# Side chains at the interface of a minibinder and a histone-like protein

The target was a viral histone-like protein from Mycoplasmatota.

Target sequence: MLTKSEICKIIAECTGVSPKLVKACFQVYSDLVKKEIKSQGQVRLPELGTFRVTIGRERISVNPITGAQTRIPPKPKVKFRAAKPLKEVTATIKWKYVSEDDELLQPKRKATGFFKNR

Starting minibinder: SPSPRDLGIVLMFAIFLGERGGIEHLEILREKGFLSEEDFEELKRVLRKGEKEARRYAEELLRMQ

Predicted complex (target, then binder):
């Protein structure tokens, strides 16, 4: 899996742009994504998808002995909806069956990427 | 001062935040000393033309020597 440093190095090498500037762009981008989610409840990243905060419904819990009701407030959750270009990348994935002793076995049941989904 | 390629990568990062987020990205980079006022105003103008046009402009900058 690529680290932040490796991603920035690759971008700098591919573009000829200084590593210092690439790192600054990446950091500011990341900070703004988080800020936008906090302030607006969502952020759309072209080509990738949309992060959106959802808030479930208030729930009522009833004490089975006394019949007393307690309101349980909803908790916010971050959800991601992939854009079409990103979803289409998955069509090219070669599925593999993986064991503890061998990484390359034939797929069996679902033809899904077991380690890719975990 | 930044090269055309430098401006190209700055604009590419800004595009992925949309117009408002992209302009804020440019403002922070100017504050950090990576962009002159002239470069900031130019990239802001380009972002306001929309994502498609801004992407074309960034790709042209990245092809410059």
């Amino acid at each position: 899996m690529l680290t932040k440093s490796e991603i920035c190095k690759i971008i700098a090498e591919c573009t000829g742009v200084s590593p210092k500037l690439v790192k600054a762009c990446f950091q500011v981008y990341s900070d703004l994504v988080k800020k936008e989610i906090k302030s607006q409840g969502q952020v759309r990243l072209p080509e990738l998808g949309t992060f959106r905060v959802t808030i479930g419904r208030e729930r009522i819990s009833v004490n089975p002995i006394t019949g007393a009701q307690t309101r349980i407030p909803p908790k916010p959750k971050v959800k991601f909806r992939a854009a079409k270009p990103l979803k289409e990348v998955t069509a090219t994935i070669k599925w593999k069956y993986v064991s503890e002793d061998d990484e390359l076995l034939q797929p069996k049941r679902k033809a899904t990427g077991f380690f890719k989904n975990r | 001062s930044p090269s055309p390629r430098d401006l190209g990568i700055v604009l590419m990062f800004a595009i992925f935040l949309g117009e408002r987020g992209g302009i804020e990205h440019l403002e922070i980079l100017r504050e950090k000393g990576f962009l002159s006022e002239e470069d900031f105003e130019e990239l802001k103008r380009v972002l306001r033309k929309g994502e498609k046009e801004a992407r074309r402009y960034a790709e042209e900058l990245l092809r410059m020597q």

Every structure and effect described here was predicted by computer rather than measured.

## Helix 2 and the loop beyond it

With His25→Ile in the binder's second helix, the predicted complex seemed more loosely bound than with the starting design, the initial reference. The histidine had hydrogen-bonded to the backbone of target Cys25 while nestling against Val28, Tyr29 and Leu32. Isoleucine's side chain cannot make that bond, a plausible cost, though the mutant could not be placed reliably.

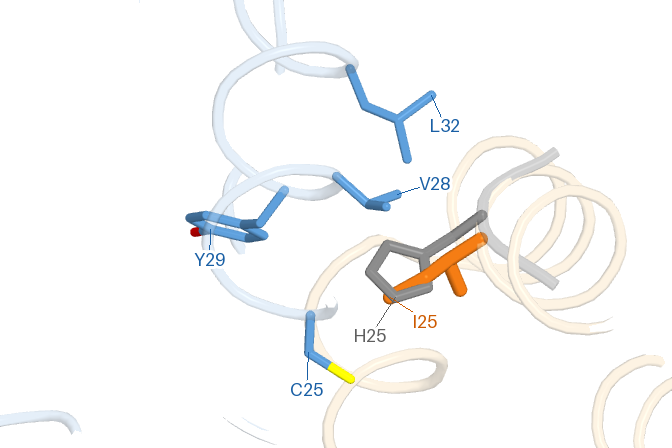
His25→Ile, with the old side chain gray, the new one orange, and target Cys25, Val28, Tyr29 and Leu32 blue. The close-ups each come from a single predicted structure, whose polar contacts are dashed; a bond that most other predictions lack is treated as absent in the text.

What Ile28→Phe and Phe34→Trp produced together was weaker predicted binding. Binder Ile28 had rested on target Val28 and Leu32, and the loop residue Phe34 on target Lys20, Leu21 and Ala24. Larger side chains may have crowded this surface, but the pose was uncertain and neither change could be blamed alone.

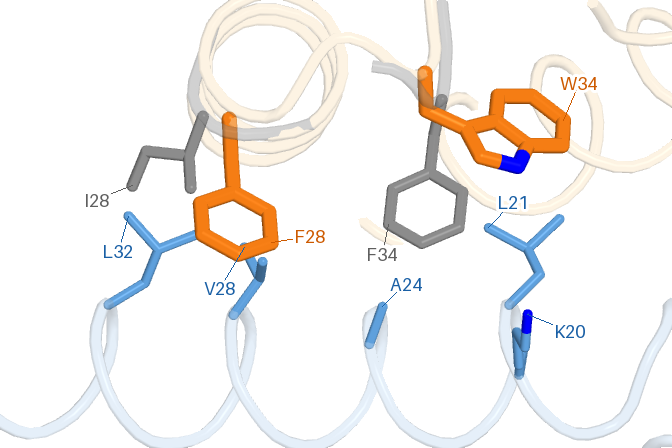
Ile28→Phe and Phe34→Trp beside target Lys20, Leu21, Ala24, Val28 and Leu32.

Glu24→Gly probably made a worse binder, according to the prediction. The glutamate had leaned on target Leu32 and formed a salt bridge with Lys35. The new arrangement was unresolved, but glycine has no side chain for either job and tends to destabilize helices.

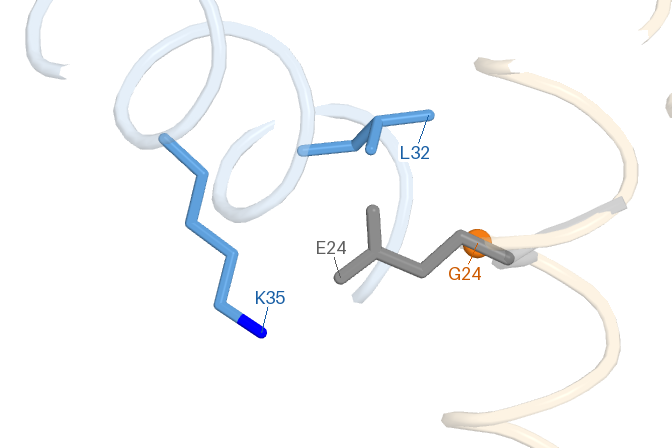
Glu24→Gly with target Leu32 and Lys35.

## Along helix 1

With Phe16→Ile, the modelled complex looked looser. The ring had lain against target Tyr29, Pro46 and Glu47, and the residue's backbone had hydrogen-bonded to that tyrosine. No dependable pose emerged, but isoleucine branches close to the backbone and may have fitted this helical site poorly.

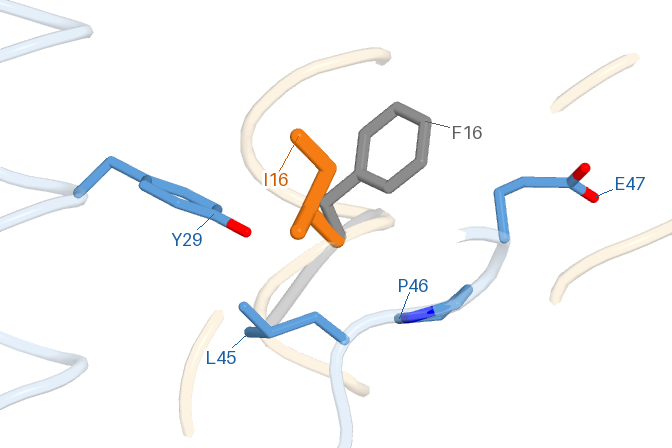
Phe16→Ile laid onto the reference pose, near target Tyr29, Pro46 and Glu47.

Arg5→Met weakened predicted binding. Arginine had donated a hydrogen bond to the backbone of target Thr15. Methionine keeps much of the length but lacks the donor, a likely explanation even though its own contacts were unclear.

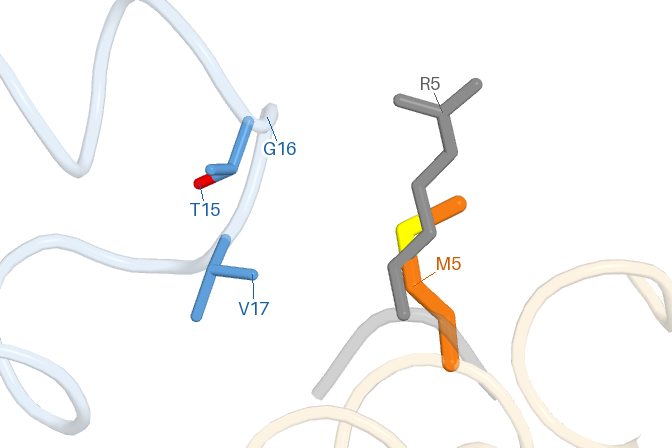
Arg5→Met with target Thr15, Gly16 and Val17.

Asp6→Glu was computed to be a roughly neutral change, so the reference kept its aspartate, which sat against target Leu21. The mutant's placement was doubtful, but retaining the acidic group may have made the extra length tolerable.

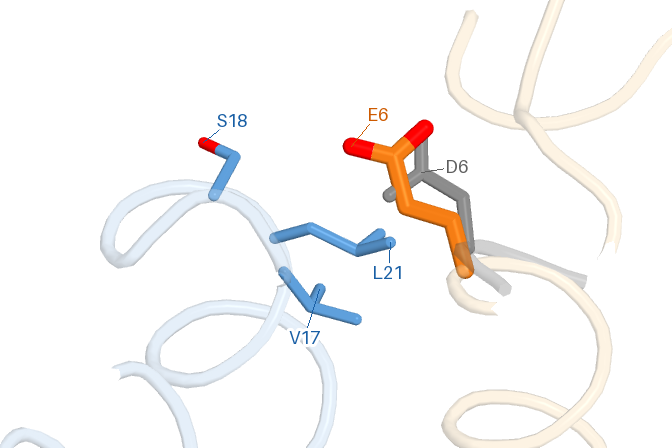
Asp6→Glu beside target Val17, Ser18 and Leu21.

## Around target Cys25 and Tyr29

With Leu29→Met in helix 2, the predicted complex seemed more tightly bound, and this mutant became the reference. Both side chains touched target Ala24 and Cys25. Elsewhere, binder Val10 reached target Cys25, while binder Phe16 and Glu51 lost touch with target Glu47 and Pro46, respectively. Flexible, unbranched methionine may have let the helices settle better while keeping the site nonpolar.

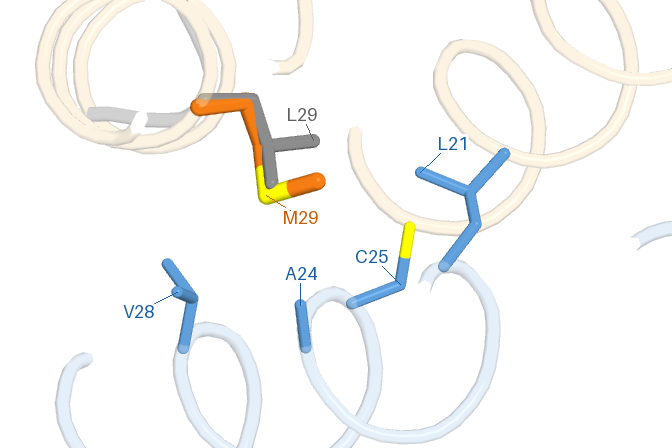
Leu29→Met among target Leu21, Ala24, Cys25 and Val28.

What Phe13→Tyr and Phe34→Lys produced was far weaker predicted binding, with no trustworthy pose. Binder Phe13, in helix 1, had pressed against target Cys25, Phe26 and Tyr29, where an added hydroxyl might be costly to bury. Lysine, meanwhile, replaced the ring covering target Leu21 and Ala24. Either change, or both, could have been responsible.

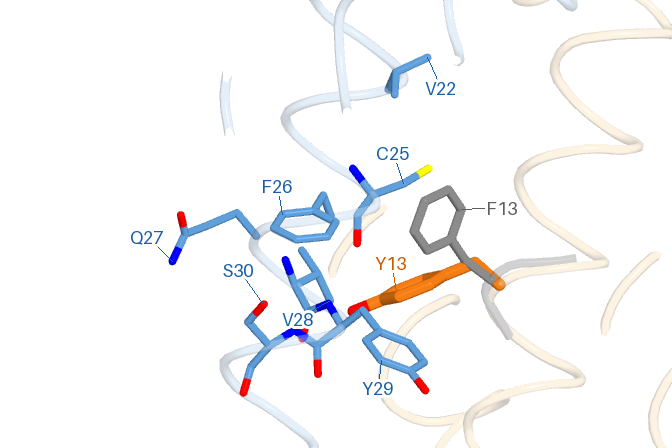
Phe13→Tyr laid onto the reference pose, near target Cys25, Phe26 and Tyr29.

Phe16→Trp was predicted to make a much worse binder. Phenylalanine had fitted against target Tyr29 and Pro46. Tryptophan's double ring was perhaps too bulky for that space, although the structure was too uncertain to show a clash.

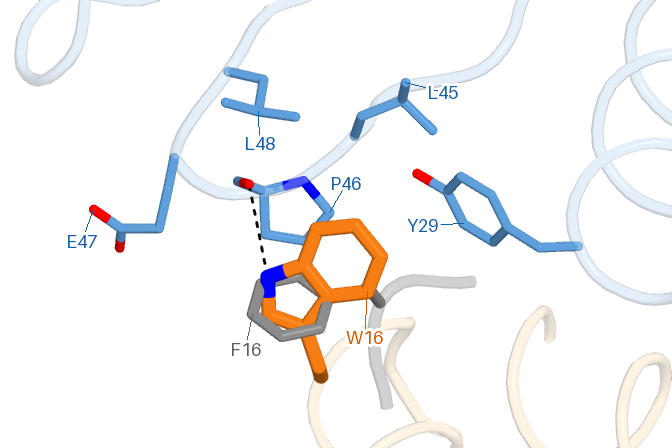
Phe16→Trp with target Tyr29, Leu45, Pro46 and Glu47.

## Polar and nonpolar patches on the target's helix

With Gly21→Arg in helix 2, the modelled complex looked tighter, and the change was carried forward. Glycine had only grazed target Leu32. Arginine stretched along target Lys35 and Glu36, forming a salt bridge with Glu36 and a hydrogen bond to Ser39. These gains apparently outweighed the nearby positive charge of Lys35.

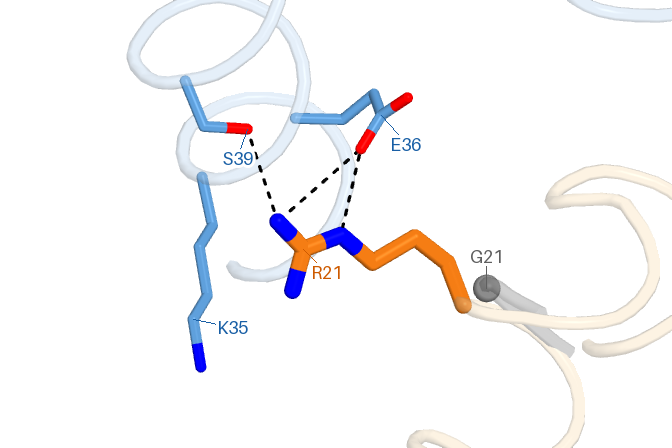
Gly21→Arg with target Lys35, Glu36 and Ser39.

Met29→Gln produced far weaker predicted binding. Methionine had covered target Ala24 and Cys25, whereas the mutant could not be positioned with confidence. Glutamine is similar in length and flexibility, so its polar amide was the likely problem on this nonpolar patch.

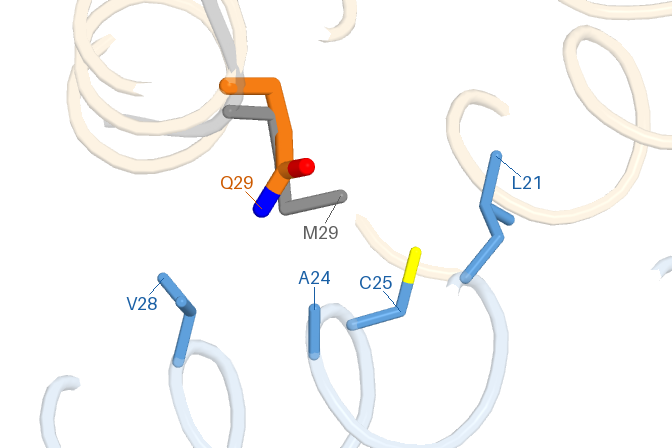
Met29→Gln laid onto the reference pose, near target Leu21, Ala24, Cys25 and Val28.

Asp6→Leu in helix 1 probably made a much worse binder, going by the model. Leucine might seem a natural partner for target Leu21, the aspartate's neighbor, yet no reliable pose supported that pairing. The position may need a polar or acidic group.

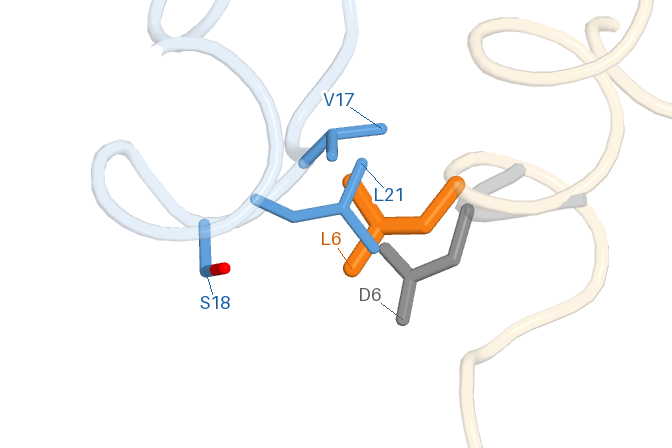
Asp6→Leu laid onto the reference pose, beside target Val17, Ser18 and Leu21.

With Phe34→Ala, the predicted complex seemed far more loosely bound, and its geometry was unclear. The loop's ring had spanned target Lys20, Leu21 and Ala24, a surface that a methyl group presumably could not cover. Made alone, this change showed that the position mattered in itself.

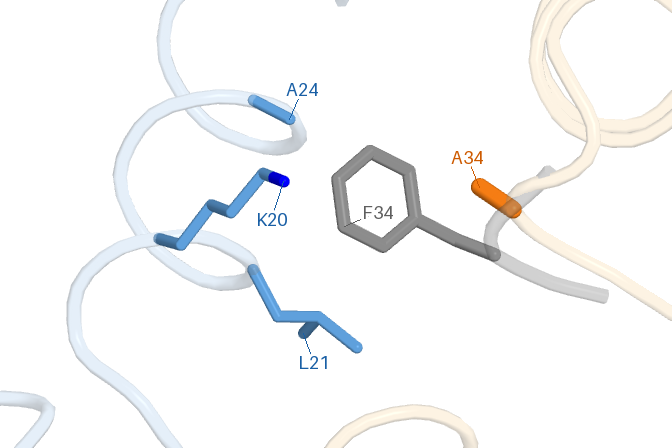
Phe34→Ala laid onto the reference pose, with target Lys20, Leu21 and Ala24.

## The edges of the interface

What Phe16→Gln produced was tighter predicted binding, and it joined the reference. Glutamine stayed against target Tyr29 but gave up Pro46, and a salt bridge between binder Arg55 and target Glu47 also disappeared. Those losses did not explain the gain. A slender, polar side chain may simply have suited the site better than phenylalanine, isoleucine or tryptophan.

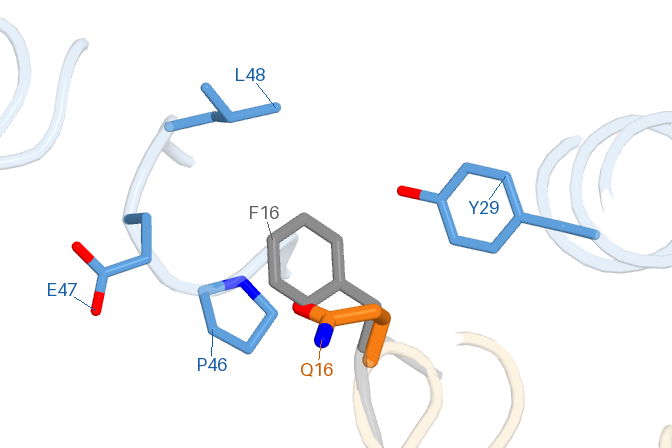
Phe16→Gln with target Tyr29, Pro46, Glu47 and Leu48.

Arg21→Gly paired with Leu62→Phe gave what the model judged a worse binder. Glycine surrendered the links to target Lys35, Glu36 and Ser39, although binder Met29 gained contact with target Val28. Position 62, in helix 4, made no consistent target contact with either side chain. The earlier Gly21→Arg result pointed to the lost arginine as the likelier cause.

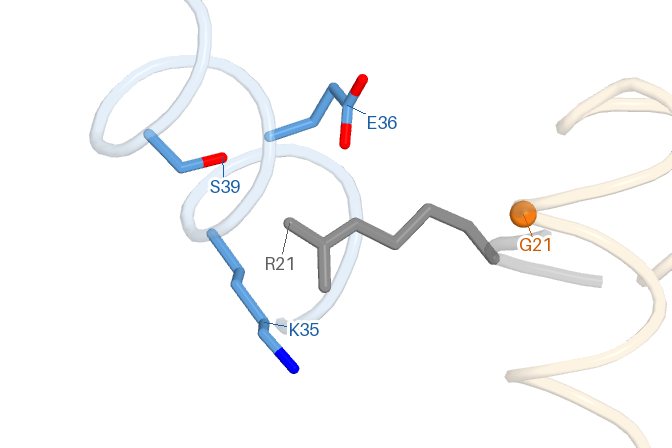
Arg21→Gly beside target Lys35, Glu36 and Ser39.

With Asp6→Phe, the modelled complex looked much looser. The ring touched target Val17 as well as Leu21, but binder Val10, His25 and Met29 lost their packing against target Leu21, Cys25 and Ala24, respectively. A local gain seemed to have disturbed the fit across both helices.

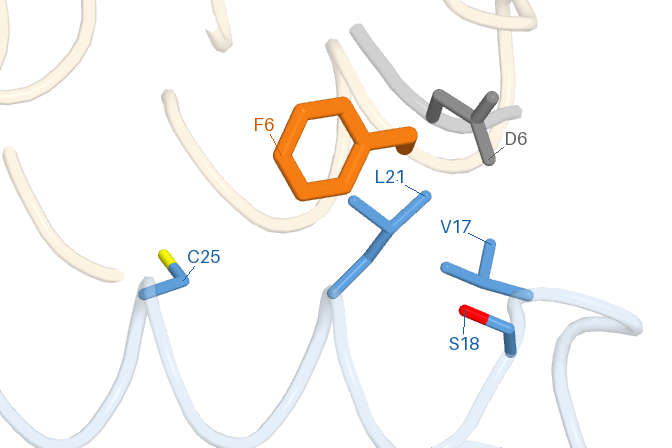
Asp6→Phe among target Val17, Ser18, Leu21 and Cys25.

Ile9→Val and Leu62→Phe together produced tighter predicted binding, and both were kept. In helix 1, valine retained isoleucine's contacts with target Thr15 and Val17 but no longer reached Leu21. Binder Phe62 now rested on target Thr15, where leucine had made no lasting contact. The smaller and larger side chains may have complemented each other, but neither was tested alone.

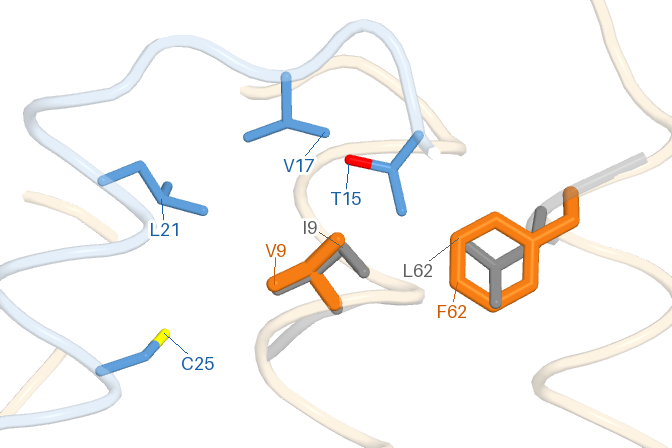
Ile9→Val and Leu62→Phe with target Thr15, Val17, Leu21 and Cys25.

Asp6→Ile was predicted to make a far worse binder. Aspartate had still been lying against target Leu21, and isoleucine's contacts could not be established. Like leucine and phenylalanine, it suggested that hydrophobic side chains did not suit this site, whatever their shape.

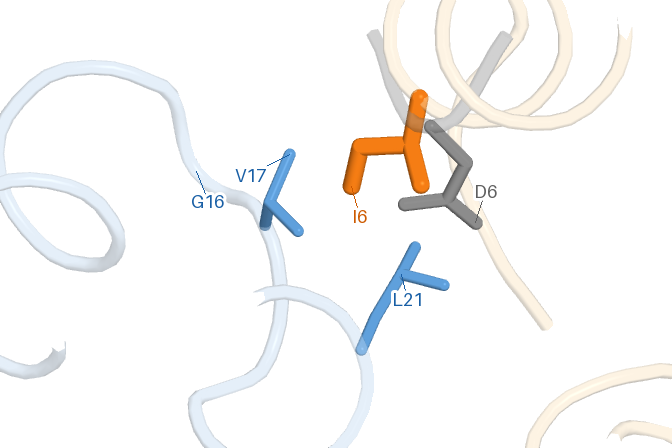
Asp6→Ile beside target Gly16, Val17 and Leu21.

With Arg21→Ala, the predicted complex seemed more loosely bound. Alanine still touched target Glu36 but lost the salt bridge, the hydrogen bond to Ser39 and the packing on Lys35. Since alanine favors helices, arginine's advantage probably involved its reach and polar contacts, beyond any stiffening of the backbone.

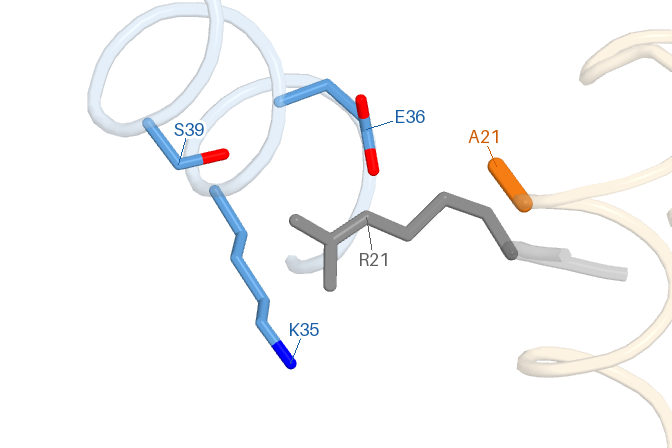
Arg21→Ala with target Lys35, Glu36 and Ser39.

## The whole interface

The best design carried Ile9→Val, Phe16→Gln, Gly21→Arg, Leu29→Met and Leu62→Phe. It ranked far above the start in predicted binding, with a confidently modelled interface.

Best design: SPSPRDLGVVLMFAIQLGERRGIEHLEIMREKGFLSEEDFEELKRVLRKGEKEARRYAEELFRMQ

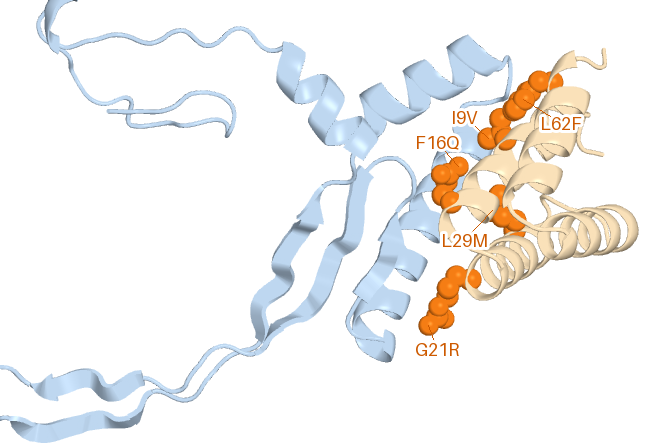
The final complex, with the target pale blue, the binder pale orange, and side chains that differ from the start as orange spheres.

The predictions favored a binder that covered the target's helical face from Leu21 to Leu32 with mostly nonpolar side chains: Val10, Phe13, Leu17, Ile28, Met29 and Phe34. Binder position 29 did best when both flexible and hydrophobic, and position 34 with its phenyl ring. Binder Val9 and Phe62, favored as a pair, extended the packing over target Thr15.

They also favored specific polar partners. Binder Arg5 and His25 hydrogen-bonded to the target's backbone, binder Glu24 paired with target Lys35, and binder Arg20 and Arg21 paired with target Glu36. Binder position 6 preferred an acidic residue, and position 16 did best with glutamine.

By these predictions, the binder changes to avoid were hydrophobic residues at 6, tryptophan or isoleucine at 16, a polar amide at 29, very small side chains at 21, 24 or 34, and the loss of hydrogen bonding at 5 or 25.